Student: The target is a LysR family transcriptional regulator from Leuconostoc.

Target sequence: MNIWQLQILTHLAELGTMNRVAEALFVSPATISQQLKDLEDDLELTLIEKQGRKVYLNQTGQELVERAQPVLSELETIENDFKTRQSEITGIVRIATFTSALNSILIPVIKRLIKLFQV

Starting minibinder: DSSSSNMIIIDIFFSKKEKVAKIAVIVQGEEAMKEGAIFGALIVDILRKRGFKVEVRAFYINEEEKDKEAKKALEEAIKRGPELAKEVENQ

Structure prediction before any mutation:
Amino acid sequence: MNIWQLQILTHLAELGTMNRVAEALFVSPATISQQLKDLEDDLELTLIEKQGRKVYLNQTGQELVERAQPVLSELETIENDFKTRQSEITGIVRIATFTSALNSILIPVIKRLIKLFQV
Amino acid sequence: DSSSSNMIIIDIFFSKKEKVAKIAVIVQGEEAMKEGAIFGALIVDILRKRGFKVEVRAFYINEEEKDKEAKKALEEAIKRGPELAKEVENQ
């Protein structure tokens, strides 16, 4: 089980189809399908169910996403704090917020992005 | 009531060597669709000023039929990007 697989599972809970998850993560649907299969094999659990094009998390998958959220959030905080200390050639940045918190984080996040994308 | 969350998620996939960025703006709620579009547009402006080629996509959580509306909001906000960036910098 790895962070990438948990992020994929979280996006599936949000978007509901393999194609939309693949589009949002800018990868192929085959990549998404393989990562989810590997996650299920590693845990020896079924996490998803298919209805046509729609893919749903079962109760176990929902519980995993719910318990993974604070872990992913803390990891994201750590990564963001340290990304401004190194020159990265490629990367992924994720910003997640509620609109009620947006005003308090907007300017700090913009300043960090400006630093991240400096020469 | 799913719309009460008003959540914004922005994923940025980038390469400084290739000078490309791919951005997904994912929203839930009518306020989040508007504010997320503005936030996404600010990020696009930052990247374009630094020479990045930027591809954007927009998604509405659980209501796929609203993806077109989210995309339209983002595209309109991107047209105003330089003006929005000035407003943020002046605050």

All structures and binding effects here come from computation rather than measurement.

What does Phe52Asn/Glu64Asp do to the binder? Phe52 rests on target Phe117, while Glu64 meets target Arg20 and forms a salt bridge with Arg53.

Tutor: Predicted affinity is essentially unchanged, so the starting design remains our reference. Asn52 only grazes target Phe117, and Asp64 keeps Arg20 but loses Arg53. Neither weakened contact seems essential.

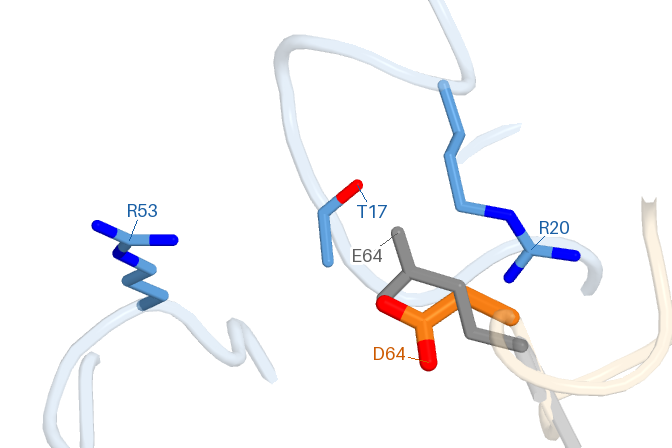
Glu64Asp near target Thr17, Arg20 and Arg53, with the old side chain gray, the new one orange and target residues blue. Each close-up shows one of several predicted models, with close polar atoms joined by dashes; the discussion ignores those that don't recur across predictions.

Student: And Asn62Ile? This loop residue makes a backbone hydrogen bond with target Glu14.

Tutor: Predicted affinity increases, and this becomes the reference. Ile62 keeps that bond and adds one from its backbone to target Arg20. The branched side chain may hold the loop in a suitable shape.

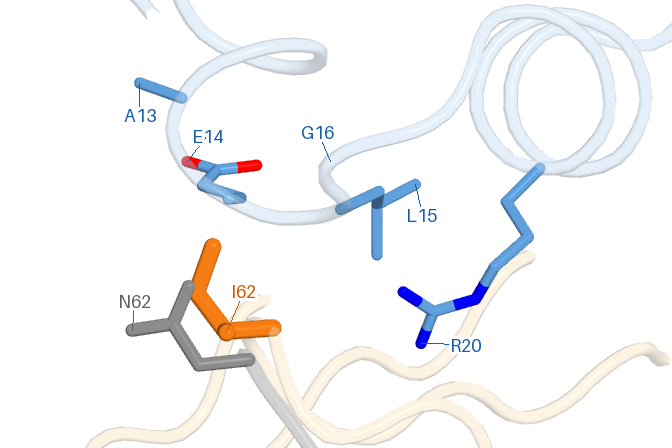
Asn62Ile beside target Glu14, Leu15 and Arg20.

Student: What about Asp11Met/Arg57Asp? Asp11 hydrogen-bonds to target His11 and pairs with Arg94. Arg57 bonds to the backbone of target Glu23 and touches Phe26.

Tutor: The predicted effect is strongly negative, with no reliable bound arrangement. Methionine cannot form a salt bridge, and Asp57 could repel target Glu23, but either explanation is conjecture.

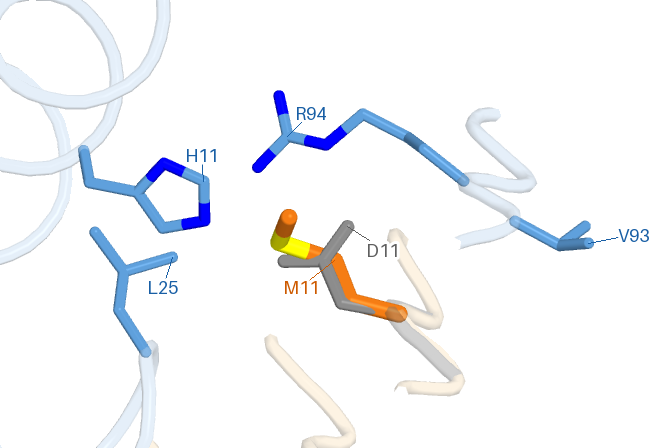
Asp11Met laid onto the earlier design's pose, near target His11, Leu25 and Arg94.

Student: Then Asp11Thr/Phe13Leu? Asp11 has those same partners, and Phe13 lies against target Leu25, Phe26 and Ile92.

Tutor: This design is predicted to bind more tightly and is the new reference. Thr11 keeps the hydrogen bond to target His11 and packs against both His11 and Ile92, while Leu13 retains Leu25 and Ile92. Threonine's hydroxyl and methyl may suit this partly polar patch, though the substitutions aren't separated here.

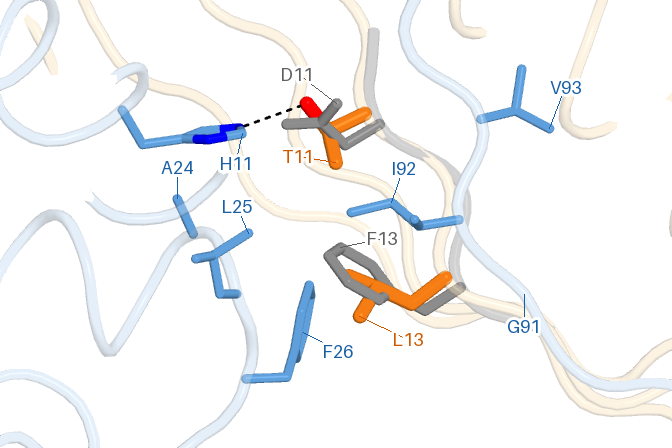
Asp11Thr/Phe13Leu with target His11, Leu25, Phe26 and Ile92.

Student: How does Leu13Tyr/Phe59Met fare? Leu13 touches target Leu25 and Ile92, and Phe59 covers Leu15, Glu23 and Ala24.

Tutor: Predicted affinity decreases sharply. Tyr13 additionally reaches target Trp4, while Met59 trades Leu15 for Arg20. A ring may crowd position 13, or the lost hydrophobic contact at 59 may matter.

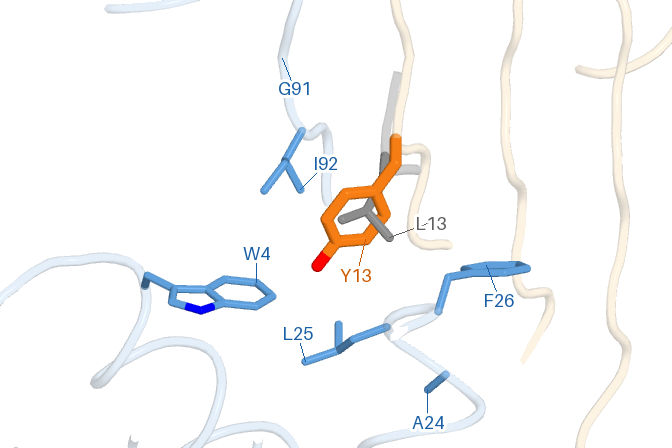
Leu13Tyr near target Trp4, Leu25 and Ile92.

Student: And Leu13Trp/Ile23Val? Leu13 has the same neighbours, and Ile23 just brushes target Phe26.

Tutor: It is expected to be a much weaker binder. Trp13 keeps target Ile92 but loses Leu25, and Val23 stays peripheral. I suspect tryptophan is too bulky, though it isn't tested alone.

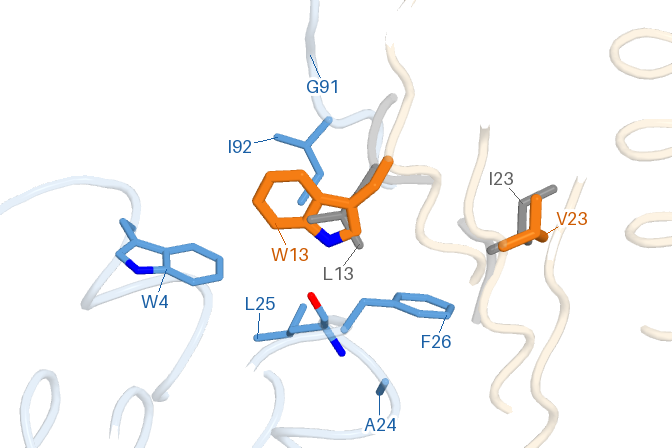
Leu13Trp/Ile23Val with target Leu25, Phe26 and Ile92.

Student: What happens with Glu55Ile/Asp67Gln? Glu55 leans on target Phe26, and Asp67 forms a salt bridge with Arg20.

Tutor: Predicted affinity is far lower. Ile55 still meets target Phe26, but Gln67 has no lasting partner. Losing the charge pair is a plausible cause, although Ile55 could contribute.

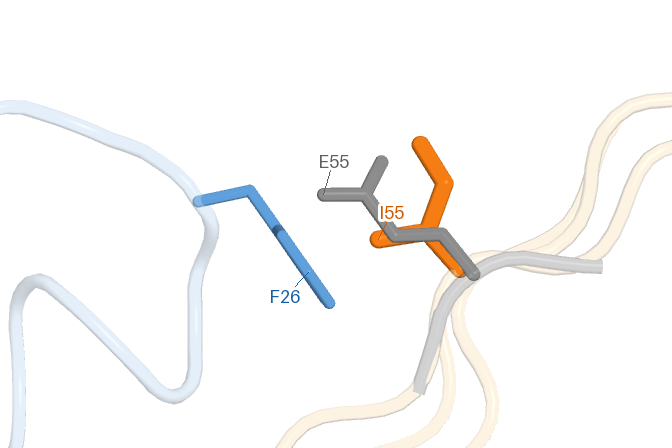
Glu55Ile beside target Phe26.

Student: Take Ile9Phe/Ile61Lys. Both isoleucines touch target Glu14, and Ile9 also touches Ala96.

Tutor: The predicted effect is positive, making this the reference. Phe9 keeps its contacts and adds target Arg94, which binder Thr11 now hydrogen-bonds to. Lys61 stays against target Glu14. A ring can lie along arginine, and lysine complements glutamate's charge, so either might help.

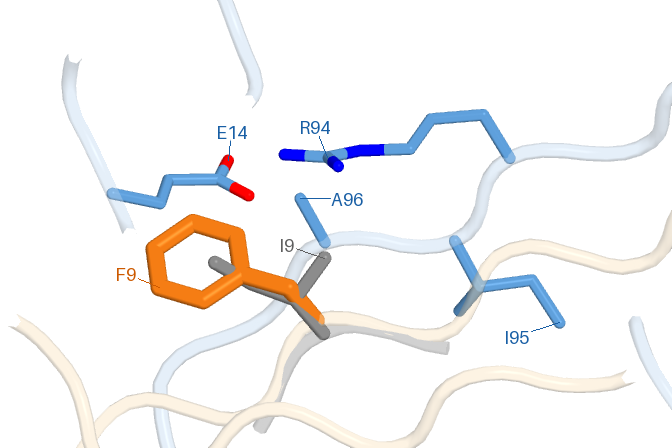
Ile9Phe with target Glu14, Arg94 and Ala96.

Student: What of Ile12Val/Leu13Thr? Ile12 packs against target Val93 and pairs with its backbone, while Leu13 meets Leu25 and Ile92.

Tutor: That design is predicted to bind more weakly. Val12 keeps only the backbone bond, and Thr13 loses target Leu25. The shorter side chains probably leave hydrophobic surface uncovered.

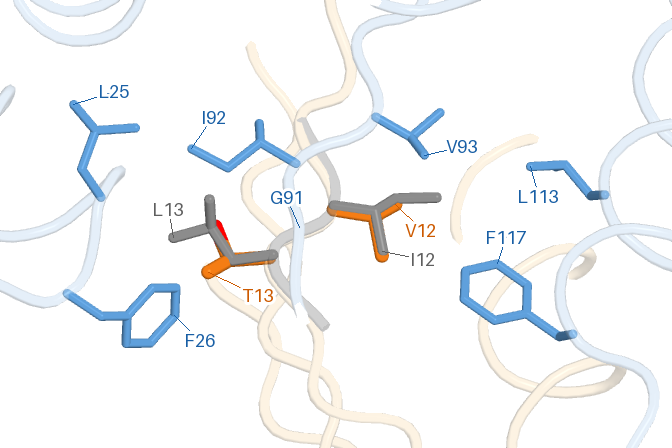
Ile12Val/Leu13Thr near target Leu25, Ile92 and Val93.

Student: And Thr11Asp/Phe14Tyr? Thr11 bonds to target His11 and Arg94 and packs on His11 and Ile92. Phe14 sits among target Ile89 to Ile92, Leu116 and Phe117, with a backbone bond to Gly91.

Tutor: Predicted affinity decreases greatly. Asp11 restores the salt bridge with target Arg94 but gives up threonine's packing, and Tyr14 loses Ile92. Either that lost packing or a hydroxyl in a largely nonpolar pocket could be responsible.

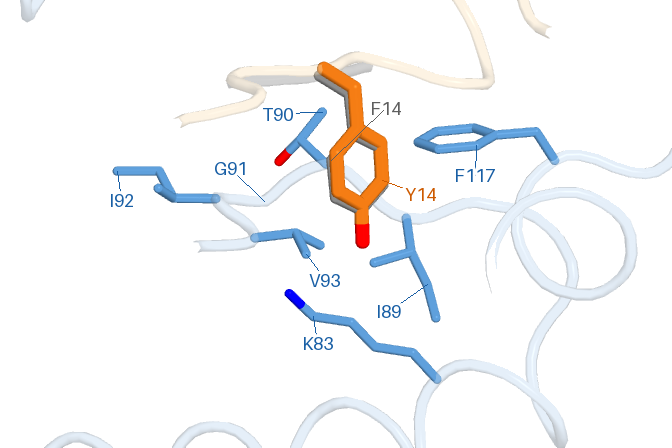
Phe14Tyr among target Ile89, Gly91, Ile92 and Phe117.

Student: How about Ile43Phe/Arg50Met in the binder's helix? Ile43 contacts target Leu113, and Arg50 lies along Ile114 and Phe117.

Tutor: The predicted effect is negative. Phe43 adds target Ile95 and Val109, and Met50 adds Gln118. However, binder Phe39 loses target Ile95 and binder Ile12 loses Val93, so the new ring may displace existing packing. The contacts don't settle it.

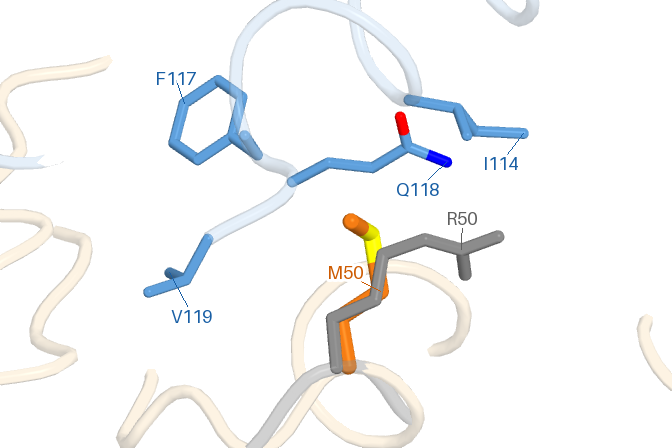
Arg50Met near target Ile114, Phe117 and Gln118.

Student: What does Ile12Val/Phe14Gln give? Ile12 holds target Val93, and Phe14 occupies the pocket between Gly91 and Phe117.

Tutor: It is predicted to bind far more weakly. Both new residues make only glancing contact. Their backbone bonds disappear, as do those from binder Lys16 to target Ile89 and Leu116. These hydrophobic side chains apparently help keep this end of the strand paired.

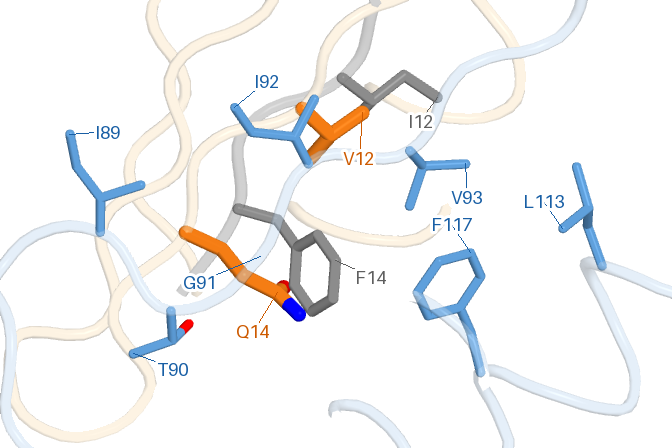
Ile12Val/Phe14Gln with target Gly91, Val93 and Phe117.

Student: And Leu13Phe alone, replacing the leucine against target Leu25 and Ile92?

Tutor: Predicted affinity is lower. Phe13 reaches target Trp4 and Phe26 as well, but binder Thr11 and Phe14 both lose target Ile92. The ring seems to disturb its neighbours. This isolates a preference for leucine, consistent with the tyrosine and tryptophan designs.

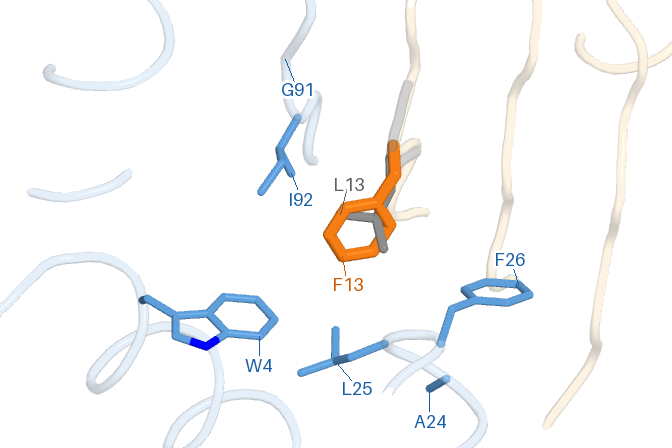
Leu13Phe near target Trp4, Leu25, Phe26 and Ile92.

Student: What about Ile8Lys/Ile12Leu? Ile8 pairs with the backbone of target Thr97 and touches Thr99, while Ile12 pairs with and packs against Val93.

Tutor: This is expected to be a far weaker binder. The backbone bonds survive, but Lys8 leaves target Thr99 for Thr97, and Leu12 swaps Val93 for Phe117. Binder Thr11 also loses its packing. Isoleucine's branching near the backbone may support the strand at either position.

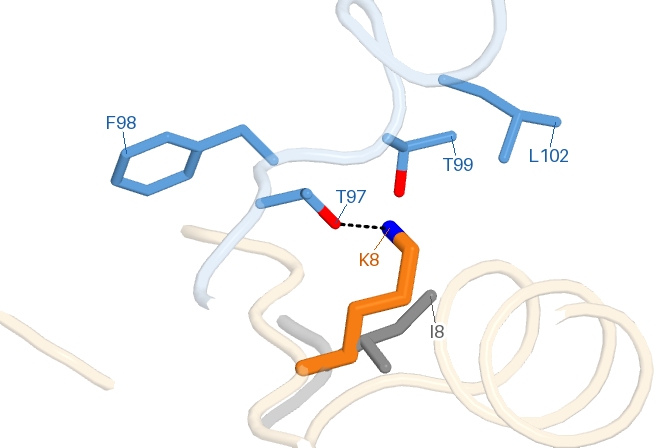
Ile8Lys beside target Thr97, Phe98 and Thr99.

Student: Consider Thr11Asp/Tyr60Phe. Thr11 engages target His11, Ile92 and Arg94, and Tyr60's backbone bonds to Arg20.

Tutor: The predicted effect is strongly negative. Phe60 preserves its bond, whereas Asp11 again exchanges packing for a salt bridge, and binder Ile12 loses target Val93. That points toward aspartate without proving it.

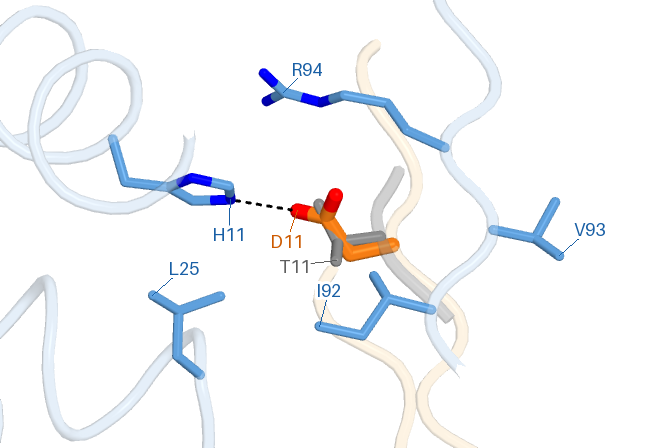
Thr11Asp with target His11, Ile92 and Arg94.

Student: And Thr11Asp/Ile62Asn? Thr11 is as before, and Ile62 packs on target Glu14, with its backbone bonding to Glu14 and Arg20.

Tutor: Predicted affinity is much lower. Asn62 keeps only the bond to target Glu14, reversing an earlier gain, and Asp11 behaves as before. Every return to aspartate accompanies a large predicted loss, suggesting its salt bridge cannot replace threonine's fit, though another substitution is always present.

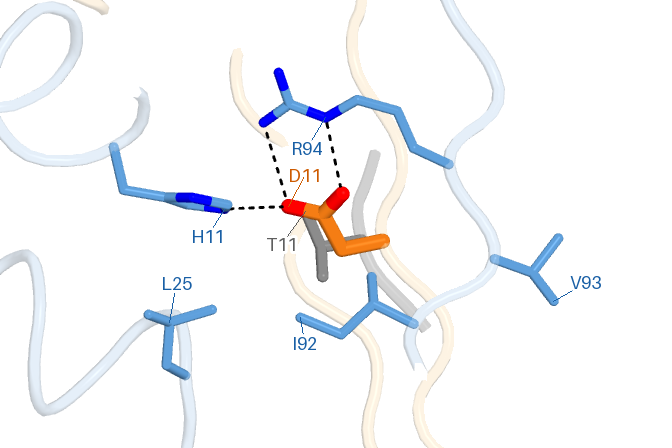
Thr11Asp near target His11, Val93 and Arg94.

Student: What does Ser3Arg/Glu63Gln do? Ser3 has no persistent target contact, and Glu63 skims target Arg20.

Tutor: Predicted affinity hardly changes, so the reference stands. Arg3 finds no steady partner and Gln63 remains marginal, which probably explains the tolerance.

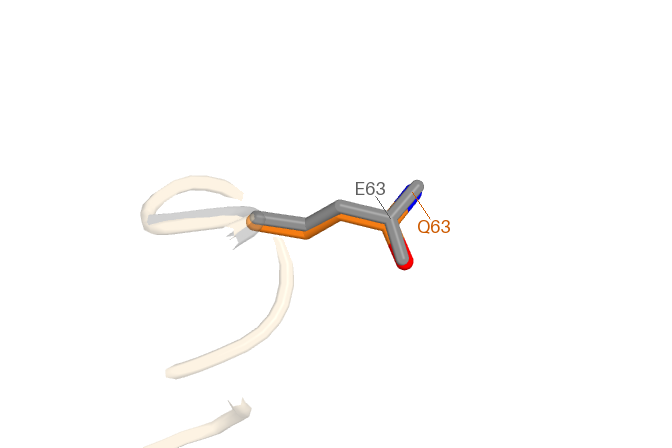
Glu63Gln, with no target residue close enough to be drawn.

Student: And Glu64Phe? In the reference, Glu64 rests against target Arg20.

Tutor: Predicted affinity decreases steeply. Phe64 keeps target Arg20 and adds Thr17 and Lys54, but binder Ile62 loses its backbone bond to Arg20. Since aspartate was tolerated here, this basic patch may prefer an acid to a bulky ring.

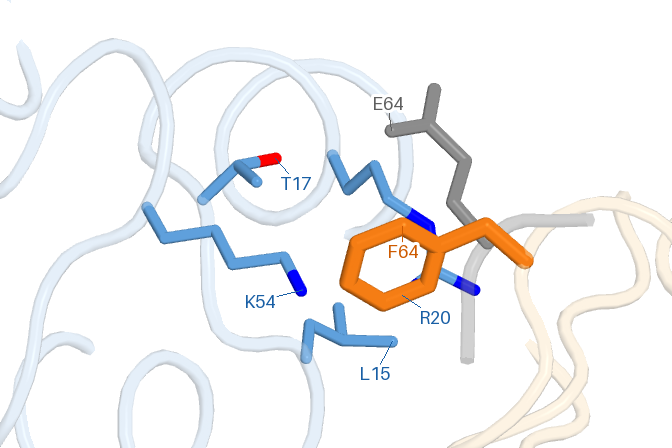
Glu64Phe among target Thr17, Arg20 and Lys54.

Student: Which design is best overall?

Tutor: The one carrying Ile9Phe/Asp11Thr/Phe13Leu/Ile61Lys/Asn62Ile. It is predicted to bind far more tightly than the starting design, with a confidently modelled interface.

Final sequence: DSSSSNMIFITILFSKKEKVAKIAVIVQGEEAMKEGAIFGALIVDILRKRGFKVEVRAFYKIEEEKDKEAKKALEEAIKRGPELAKEVENQ

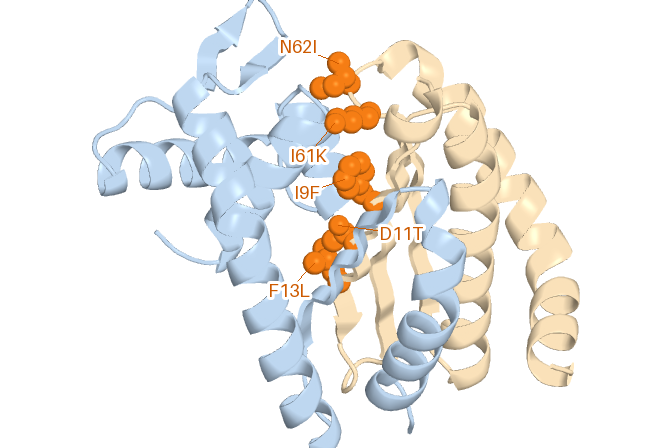
The final complex, with the target pale blue, the binder pale orange and side chains that differ from the start as orange spheres.

Student: So what does this target want from a binder?

Tutor: The predictions favor a strand, binder residues 6 to 16, paired backbone to backbone with target Ile89 to Thr99. Along it they favor isoleucine at 8 and 12, threonine at 11 to combine hydrogen bonding with packing, and a mid-sized leucine at 13. Phenylalanine suits the pocket at 14 and seems to suit position 9, beside target Arg94. Binder Phe39, Ile43, Ile46 and Leu47 cover the target's hydrophobic stretch from Leu102 to Phe117.

Around target Glu14 to Glu23, the predictions favor Ile62, with Arg57, Phe59, Lys61 and acids at 64 and 67. They weigh against rings at 13 or 64, aspartate at 11, polar groups at 14, and shortening or reshaping Ile12. Only the preferences at 13, 62 and 64 rest on single substitutions, so the others are less certain. Extra contacts tend not to raise predicted affinity when they cost neighbouring residues their own.